The binder covers a mostly helical surface of kinesin light chain from an unclassified Pseudogymnoascus, where nonpolar and aromatic side chains lie among polar and acidic ones. The binder is a nanobody. Every structure and binding effect described here is inferred by computation, and none has been measured.

Target sequence: MANLAATWSQQGRYNKAEQLELQVLDLQKSVLGEKHPDTILAMANLAATYFVQQRYNEAEKLGVDVLSLYQEVLGDKHPDTISAREILMATYKKLGRYDEAKKLESQS

Starting nanobody: QVQLQESGGGLVQAGDSLRLSCAASGRTSSRYSMGWFRQAPGKEREFVAGINGRGGTAHYADFVKGRFTISRDNVKNTVYLQMNSLKPEDTAVYYCAASVFDLYVGQENAYLYWGQGTQVTVSS

Modelled complex:
């Protein structure tokens, strides 16, 4: 299912990608738990789908959780944590919340 | 902050090859997806080729038809676009771009960082 969602993402079929990503996320939460790296990745993929659709408020809500979970599970220096911080910074900038983006940048 | 610098553009004749390079500096990561876009005068910028950070999978626009190859050197933090069998319709400014998303390699909205572009001109 994750590979099919990635294929539809490359084709710009955001509604189909979102549907599969929600199903993958729900399954992974129930099977692996909320703190499992694969579950966090599923959340990050959904946030990316919202971001590319310019649904920045929805991307922000997930992005806050993704960054917090990666920081807890992997630490601040891990490439996935760094990427999650950059995505959330970009999301704040798109929302015009520049002070929040700057605060994240200073923490890195 | 990632800074991208393209090079390798120029004037060539139809049928010739060119290799574009894009050097990344600043906070770089092998996990960034990298892409090439192009914009001809009076046209919208369009996707040419991209390479995912994870797994390094290459993606191509349909008009490429096997003529272009994207590759990356993570030691040099550089991505390349080998352009073979160039046609006059390939004339454009070519932009390198980088994204922290490992999805949506073909979607302009996914790219957070952009170079200033390099001109490729293909004469008949």

Residues are numbered sequentially along each chain, not by an antibody scheme. In the starting model, CDR3 supplies most of the interface: its F101 rests against target A48, F51 and I87, and its Y104 against target S9, Y14, T49 and V52. Binder R31 in CDR1 and R54 in CDR2 form salt bridges with target D80. Each trial alters the running best, initially the starting design, and is compared with it.

What does Y32→H do in the binder's CDR1? Predicted affinity is essentially unchanged. The tyrosine hydrogen-bonds to target E86, whereas histidine only grazes target S83 and E86. That bond appears dispensable, but nothing is gained and the substitution is not kept.

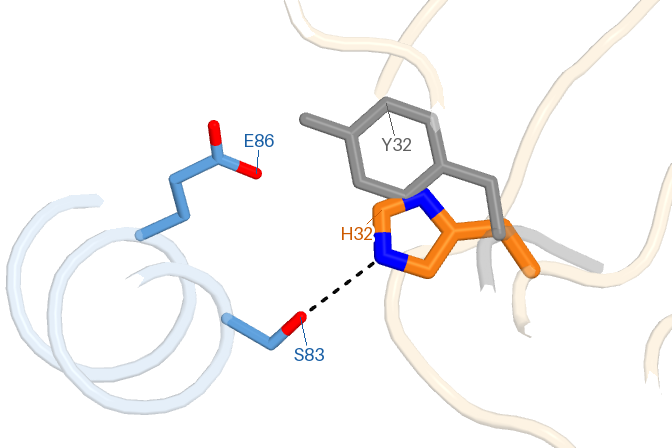
Y32→H beside target S83 and E86, with the old side chain in gray, the new one in orange and target residues in blue. The close-ups each come from a single predicted structure, whose polar contacts are dashed; some don't hold up in repeat predictions, and the text doesn't count them.

How does N109→H in CDR3 fare? It is computed to be neutral and is set aside. Asparagine lies against target V52 and hydrogen-bonds to its backbone. Histidine packs and bonds with target loop residue Q54 instead, so one set of contacts may compensate for the other.

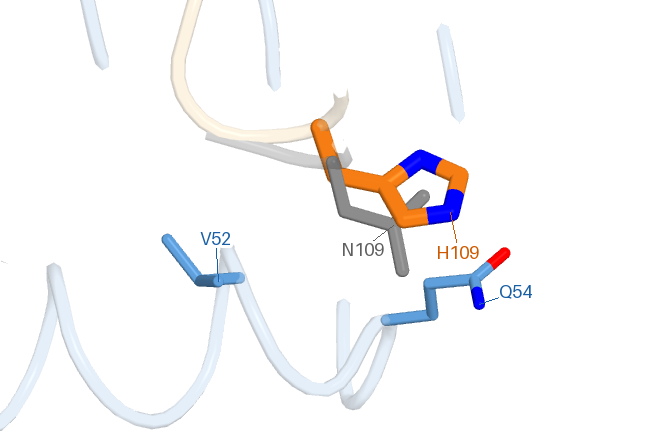
N109→H with target V52 and Q54.

What happens with H59→L/Y104→M, in CDR2 and CDR3? The pair is predicted to destabilize the complex. Binder H59 gives up its contact with target Q10, and Y104 its broad packing and hydrogen bond to target T49. Neither replacement settles against the target. The tyrosine's loss looks more serious, but this trial cannot separate the two.

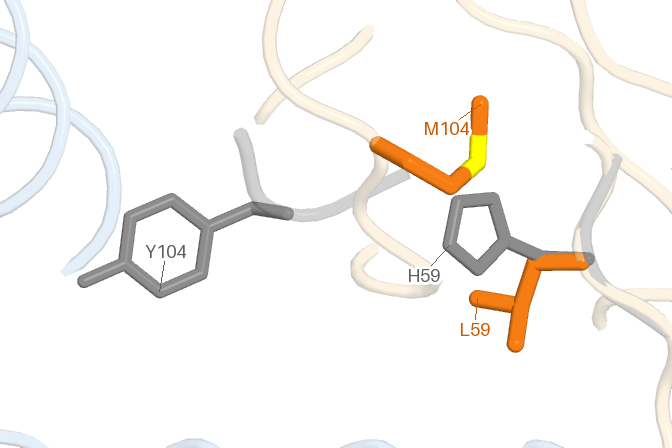
H59→L/Y104→M, with the old binder laid onto the new pose and no target residue near enough to draw.

Does V105→S in CDR3 make a difference? Predicted affinity is lower. Valine only brushes target Q10, and serine brushes target Q10 and Y14. Next door, however, binder Y104 loses its packing against target Y14 and T49 and its bond to T49. Valine may therefore help hold the loop in a shape that seats the tyrosine.

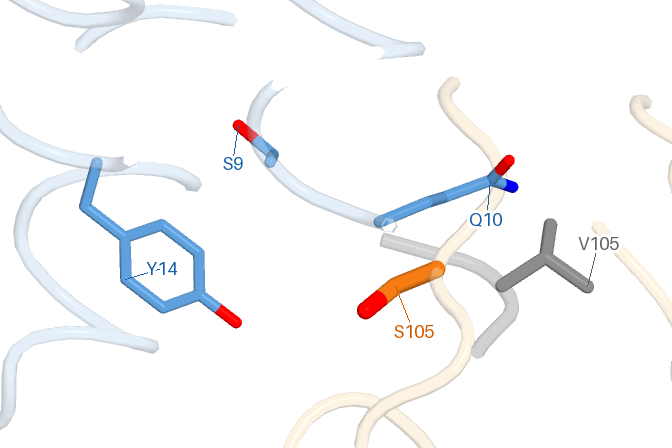
V105→S near target S9, Q10 and Y14.

What follows from Y104→E in CDR3? The substitution is computed to be strongly unfavorable. Glutamate forms a salt bridge with target R13 but abandons the tyrosine's contacts. Binder L103 also leaves target N45, and binder Q107 loses its hydrogen bond to target Y14. A new charge pair apparently cannot replace a ring that fills this partly nonpolar site.

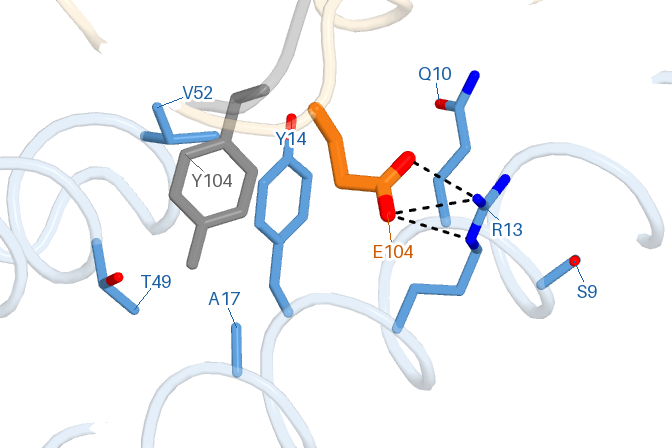
Y104→E among target residues including R13, Y14, T49 and V52.

And the opposite charge, Y104→R? It is predicted to destabilize the complex. Arginine makes a salt bridge with target E21, lies against target S9, and is hydrogen-bonded to target S9, Q10 and N45, partly through backbone atoms. Yet the packing against target Y14, T49 and V52 is gone, as is binder L103's against target N45. Polar groups must shed water to pair up, which may be why the new bonds fail to repay the loss.

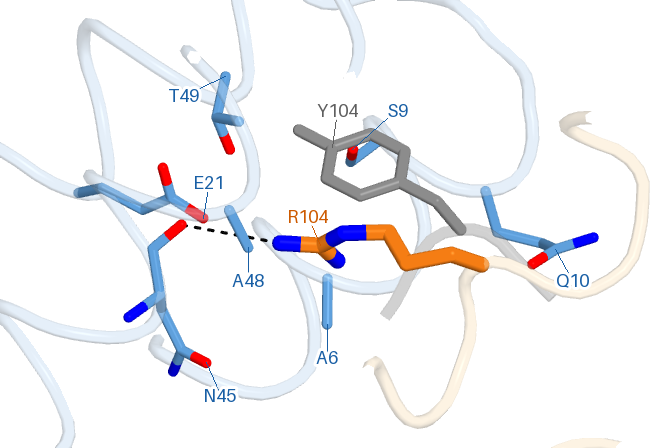
Y104→R among target residues including S9, Q10, E21 and N45.

How does the complex respond to L112→R, late in CDR3? Predicted affinity is much lower. Leucine sits on a nonpolar patch formed by target F51 and A90, where a charge would plausibly be unwelcome. The variant cannot be placed reliably on the target, so there are no new contacts to check that explanation against.

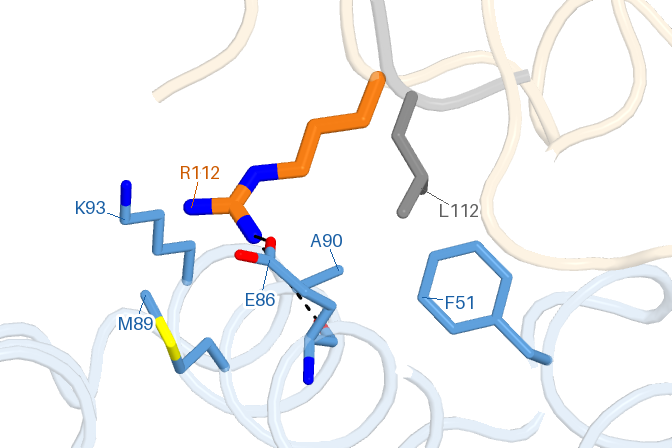
L112→R with target residues including F51, E86 and A90.

What about L103→N in CDR3? The computed effect is negligible, and leucine stays. It packs against target A6 and N45, while asparagine retains only a faint touch on A6. That packing seems to contribute little by itself.

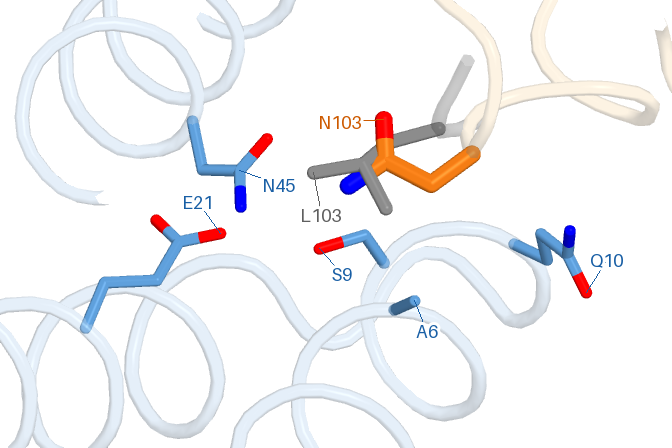
L103→N with target residues including A6 and N45.

What comes of V105→T in CDR3? This substitution is predicted to destabilize the complex greatly. Valine hardly reaches target Q10, and the threonine variant has no dependable bound model, so contacts do not explain the result. Threonine is close to valine in shape but, like serine, carries a hydroxyl, which suggests that the loop needs nonpolar character here.

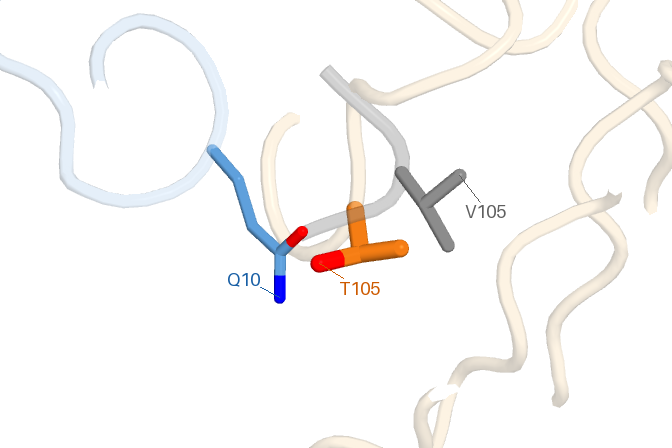
V105→T beside target Q10.

What is the effect of adding a side chain to CDR3 with G106→H? Predicted affinity holds level, so glycine remains. Its backbone hydrogen bond to target Q10 gives way to histidine packing against the same residue, and binder R27 gains a salt bridge with target E86. These changes may roughly cancel.

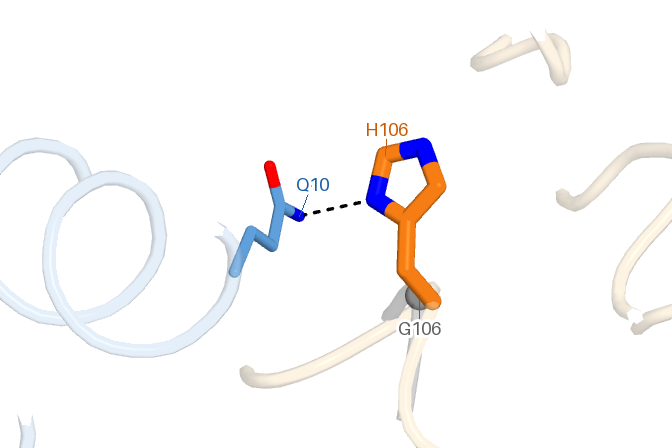
G106→H beside target Q10.

How does the CDR3 pair Y104→S/N109→R perform? It is computed to be highly unfavorable. Serine scarcely reaches target V52 and makes none of the tyrosine's other contacts. Arginine preserves the hydrogen bond to the backbone of target V52 and leans on target Q54. The earlier trials make the missing ring the likelier cause, although neither substitution is tested alone.

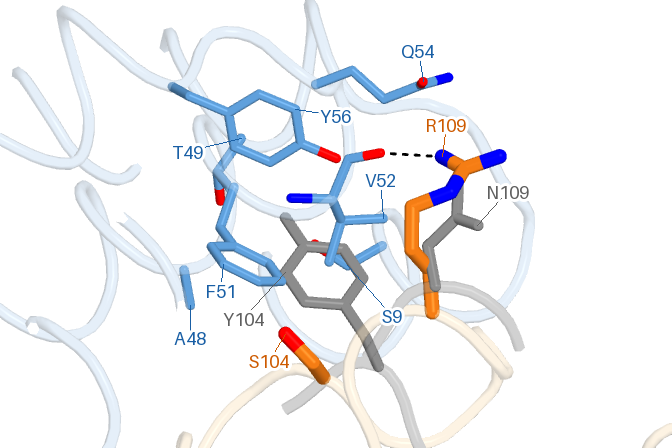
Y104→S/N109→R with target residues including T49, V52 and Q54.

Does trimming a CDR3 side chain with N109→A matter? There is no appreciable change in predicted affinity, and the running best stands. Alanine still touches target V52 but cannot make the side-chain bond to its backbone, while binder R27 picks up a salt bridge with target E86. As with histidine, the asparagine's bond appears replaceable.

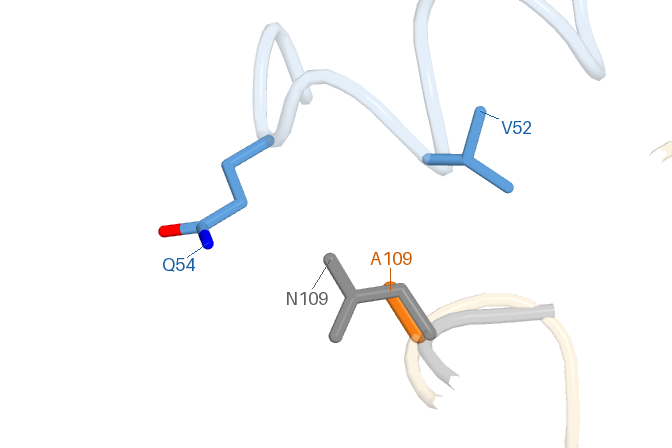
N109→A with target V52 and Q54.

What if a CDR2 substitution joins it, in T57→I/N109→A? The pair is computed to be neutral and is not carried forward. Neither threonine nor isoleucine at binder position 57 has a lasting contact with the target, and alanine again rests on target V52.

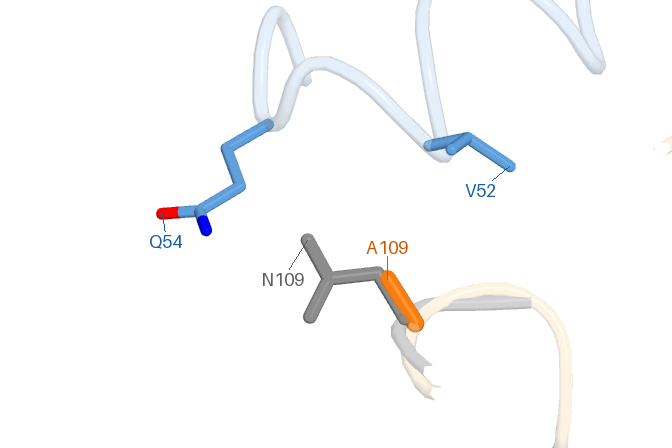
The N109→A substitution of this pair, with target V52 and Q54.

Where does Y32→N in CDR1 lead? Predicted affinity stays about the same, and tyrosine is retained. Asparagine loses the hydrogen bond to target E86 and only skims target S83, while binder F101 gains packing against target V52. Together with the histidine variant, this suggests a tolerant position.

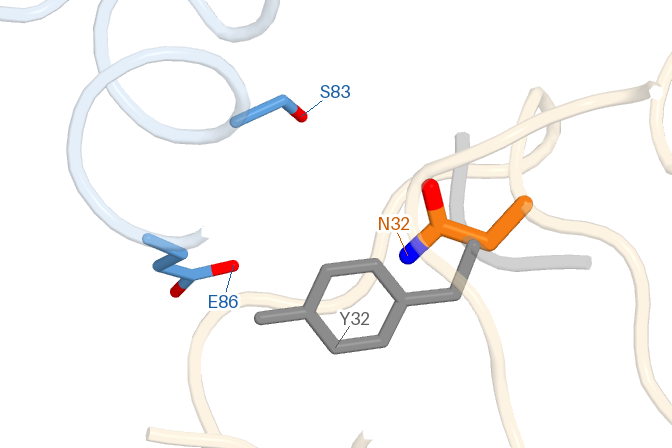
Y32→N beside target S83 and E86.

What does an aromatic ring do in CDR3, with L112→Y? It is predicted to stabilize the complex, and this design becomes the running best. Leucine contacts target F51 and A90, whereas tyrosine packs against A90 alone, so the contacts do not account for the gain. Given the arginine result, a reasonable inference is that this patch suits a bulky, uncharged side chain.

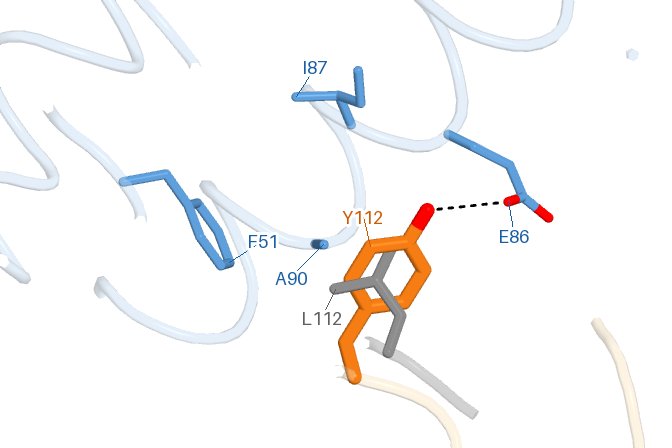
L112→Y with target F51, E86, I87 and A90.

With binder Y112 in place, how does V100→A in CDR3 fare? Predicted affinity is higher, and the substitution joins the running best. Valine at this stage presses on target S83, E86 and I87. Alanine keeps S83 and I87 but not E86, and binder Q107 stops packing against target V52. A smaller side chain may relieve crowding beside the target's acidic E86, so fewer contacts need not mean a poorer fit.

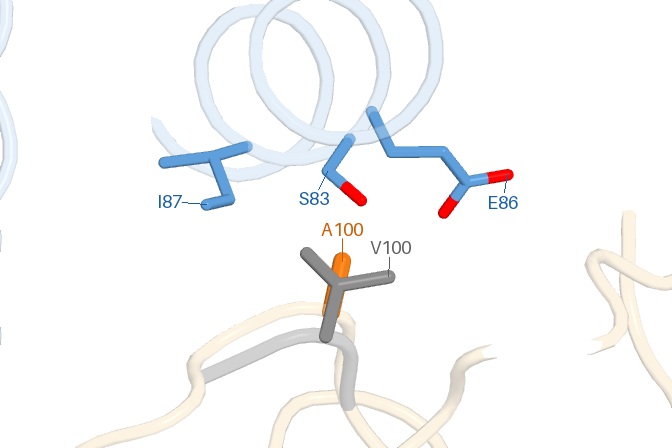
V100→A with target S83, E86 and I87.

What happens when R54→S removes a charge from CDR2? The computed effect is neutral, and arginine stays. Its salt bridge with target D80 disappears, and serine finds no persistent partner. Salt bridges open to water often add little net stability, which may be the case here.

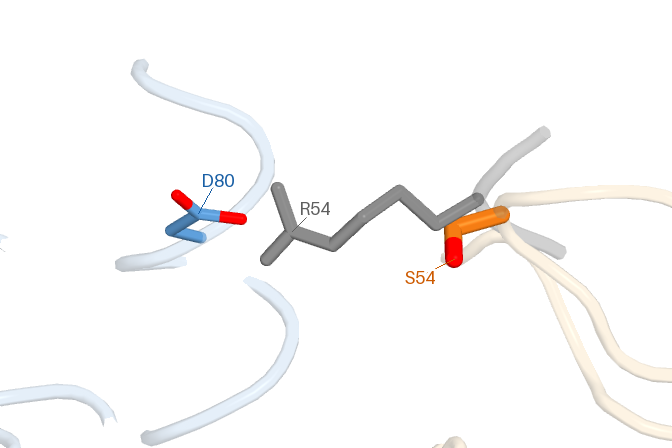
R54→S near target D80.

And when R27→L removes one from CDR1? Predicted affinity is little changed, so the running best keeps arginine. That side chain lies along target E105, forms a salt bridge with it and hydrogen-bonds to target S108, while leucine holds no stable contact. These links to the very end of the target chain seem to count for little.

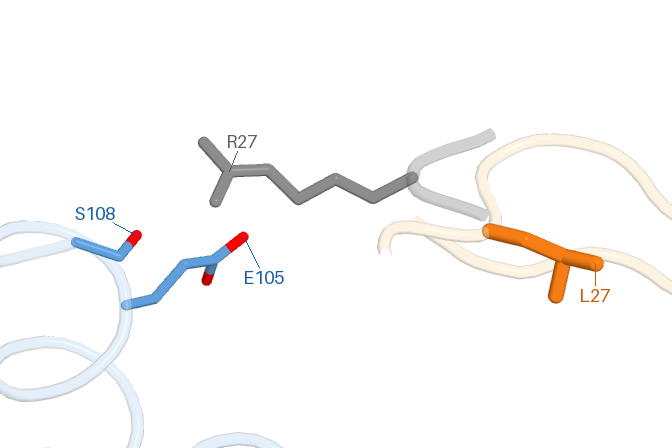
R27→L near target E105 and S108.

What results from G55→D/Y113→I, in CDR2 and CDR3? The pair is computed to be favorable and enters the running best. Binder position 55 has no sustained contact with the target before or after, and isoleucine gives up the tyrosine's hydrogen bond to target E86 without replacing it. The contacts leave the gain unexplained, and neither substitution can be credited alone.

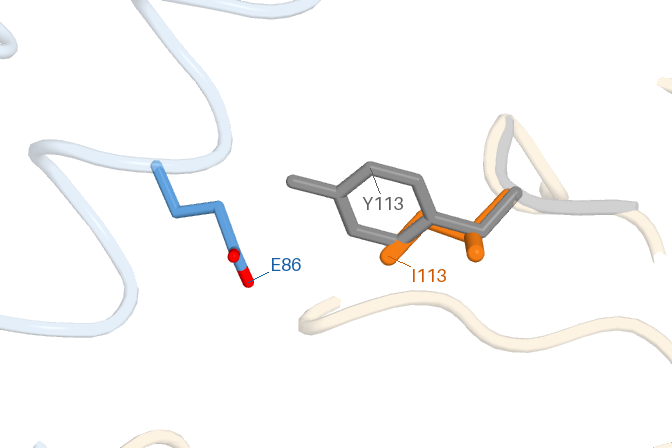
The Y113→I substitution of this pair, with target E86.

The best design overall carries G55→D/V100→A/L112→Y/Y113→I. Its predicted affinity is much higher than that of the starting nanobody, and its interface is modelled with confidence.

Final sequence: QVQLQESGGGLVQAGDSLRLSCAASGRTSSRYSMGWFRQAPGKEREFVAGINGRDGTAHYADFVKGRFTISRDNVKNTVYLQMNSLKPEDTAVYYCAASAFDLYVGQENAYYIWGQGTQVTVSS

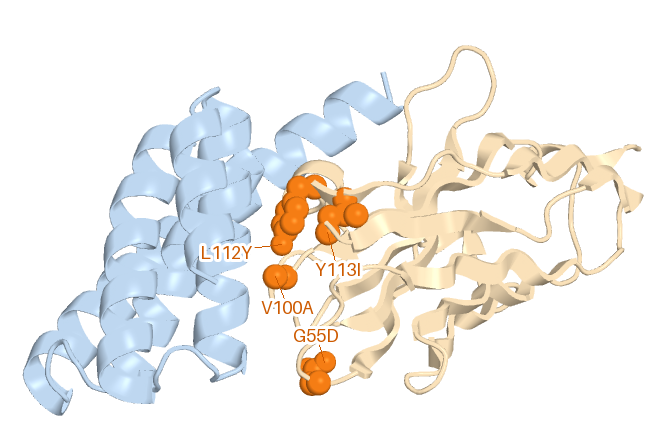
The whole final complex, with the target in pale blue, the binder in pale orange and the side chains that differ from the start as orange spheres.

Against this target, the predictions favor an interface carried by CDR3 and its aromatic side chains. Binder position 104 is best left as tyrosine, with its ring against target Y14, A48, T49 and V52 and a hydrogen bond to T49. Beside it, position 105 favors valine despite hardly touching the target. Binder position 112 favors tyrosine over leucine, lying against target E86 and A90 in the final model, and position 100 favors a small alanine against target S83 and I87. Binder D55 and I113 are supported only as a pair. Binder F101 on target A48, F51 and I87, binder Q107 bonded to target Y14, and binder R31 paired with target D80 appear in both the starting and final models, but their importance is untested.

The predictions leave more freedom at binder positions 27, 32, 54, 103, 106 and 109, where the single substitutions tried make little difference. They argue against trading the Y104 ring for a charged side chain, even one that gains a salt bridge, and probably against serine or methionine there too. They also disfavor a hydroxyl-bearing serine or threonine at binder position 105 and arginine at 112.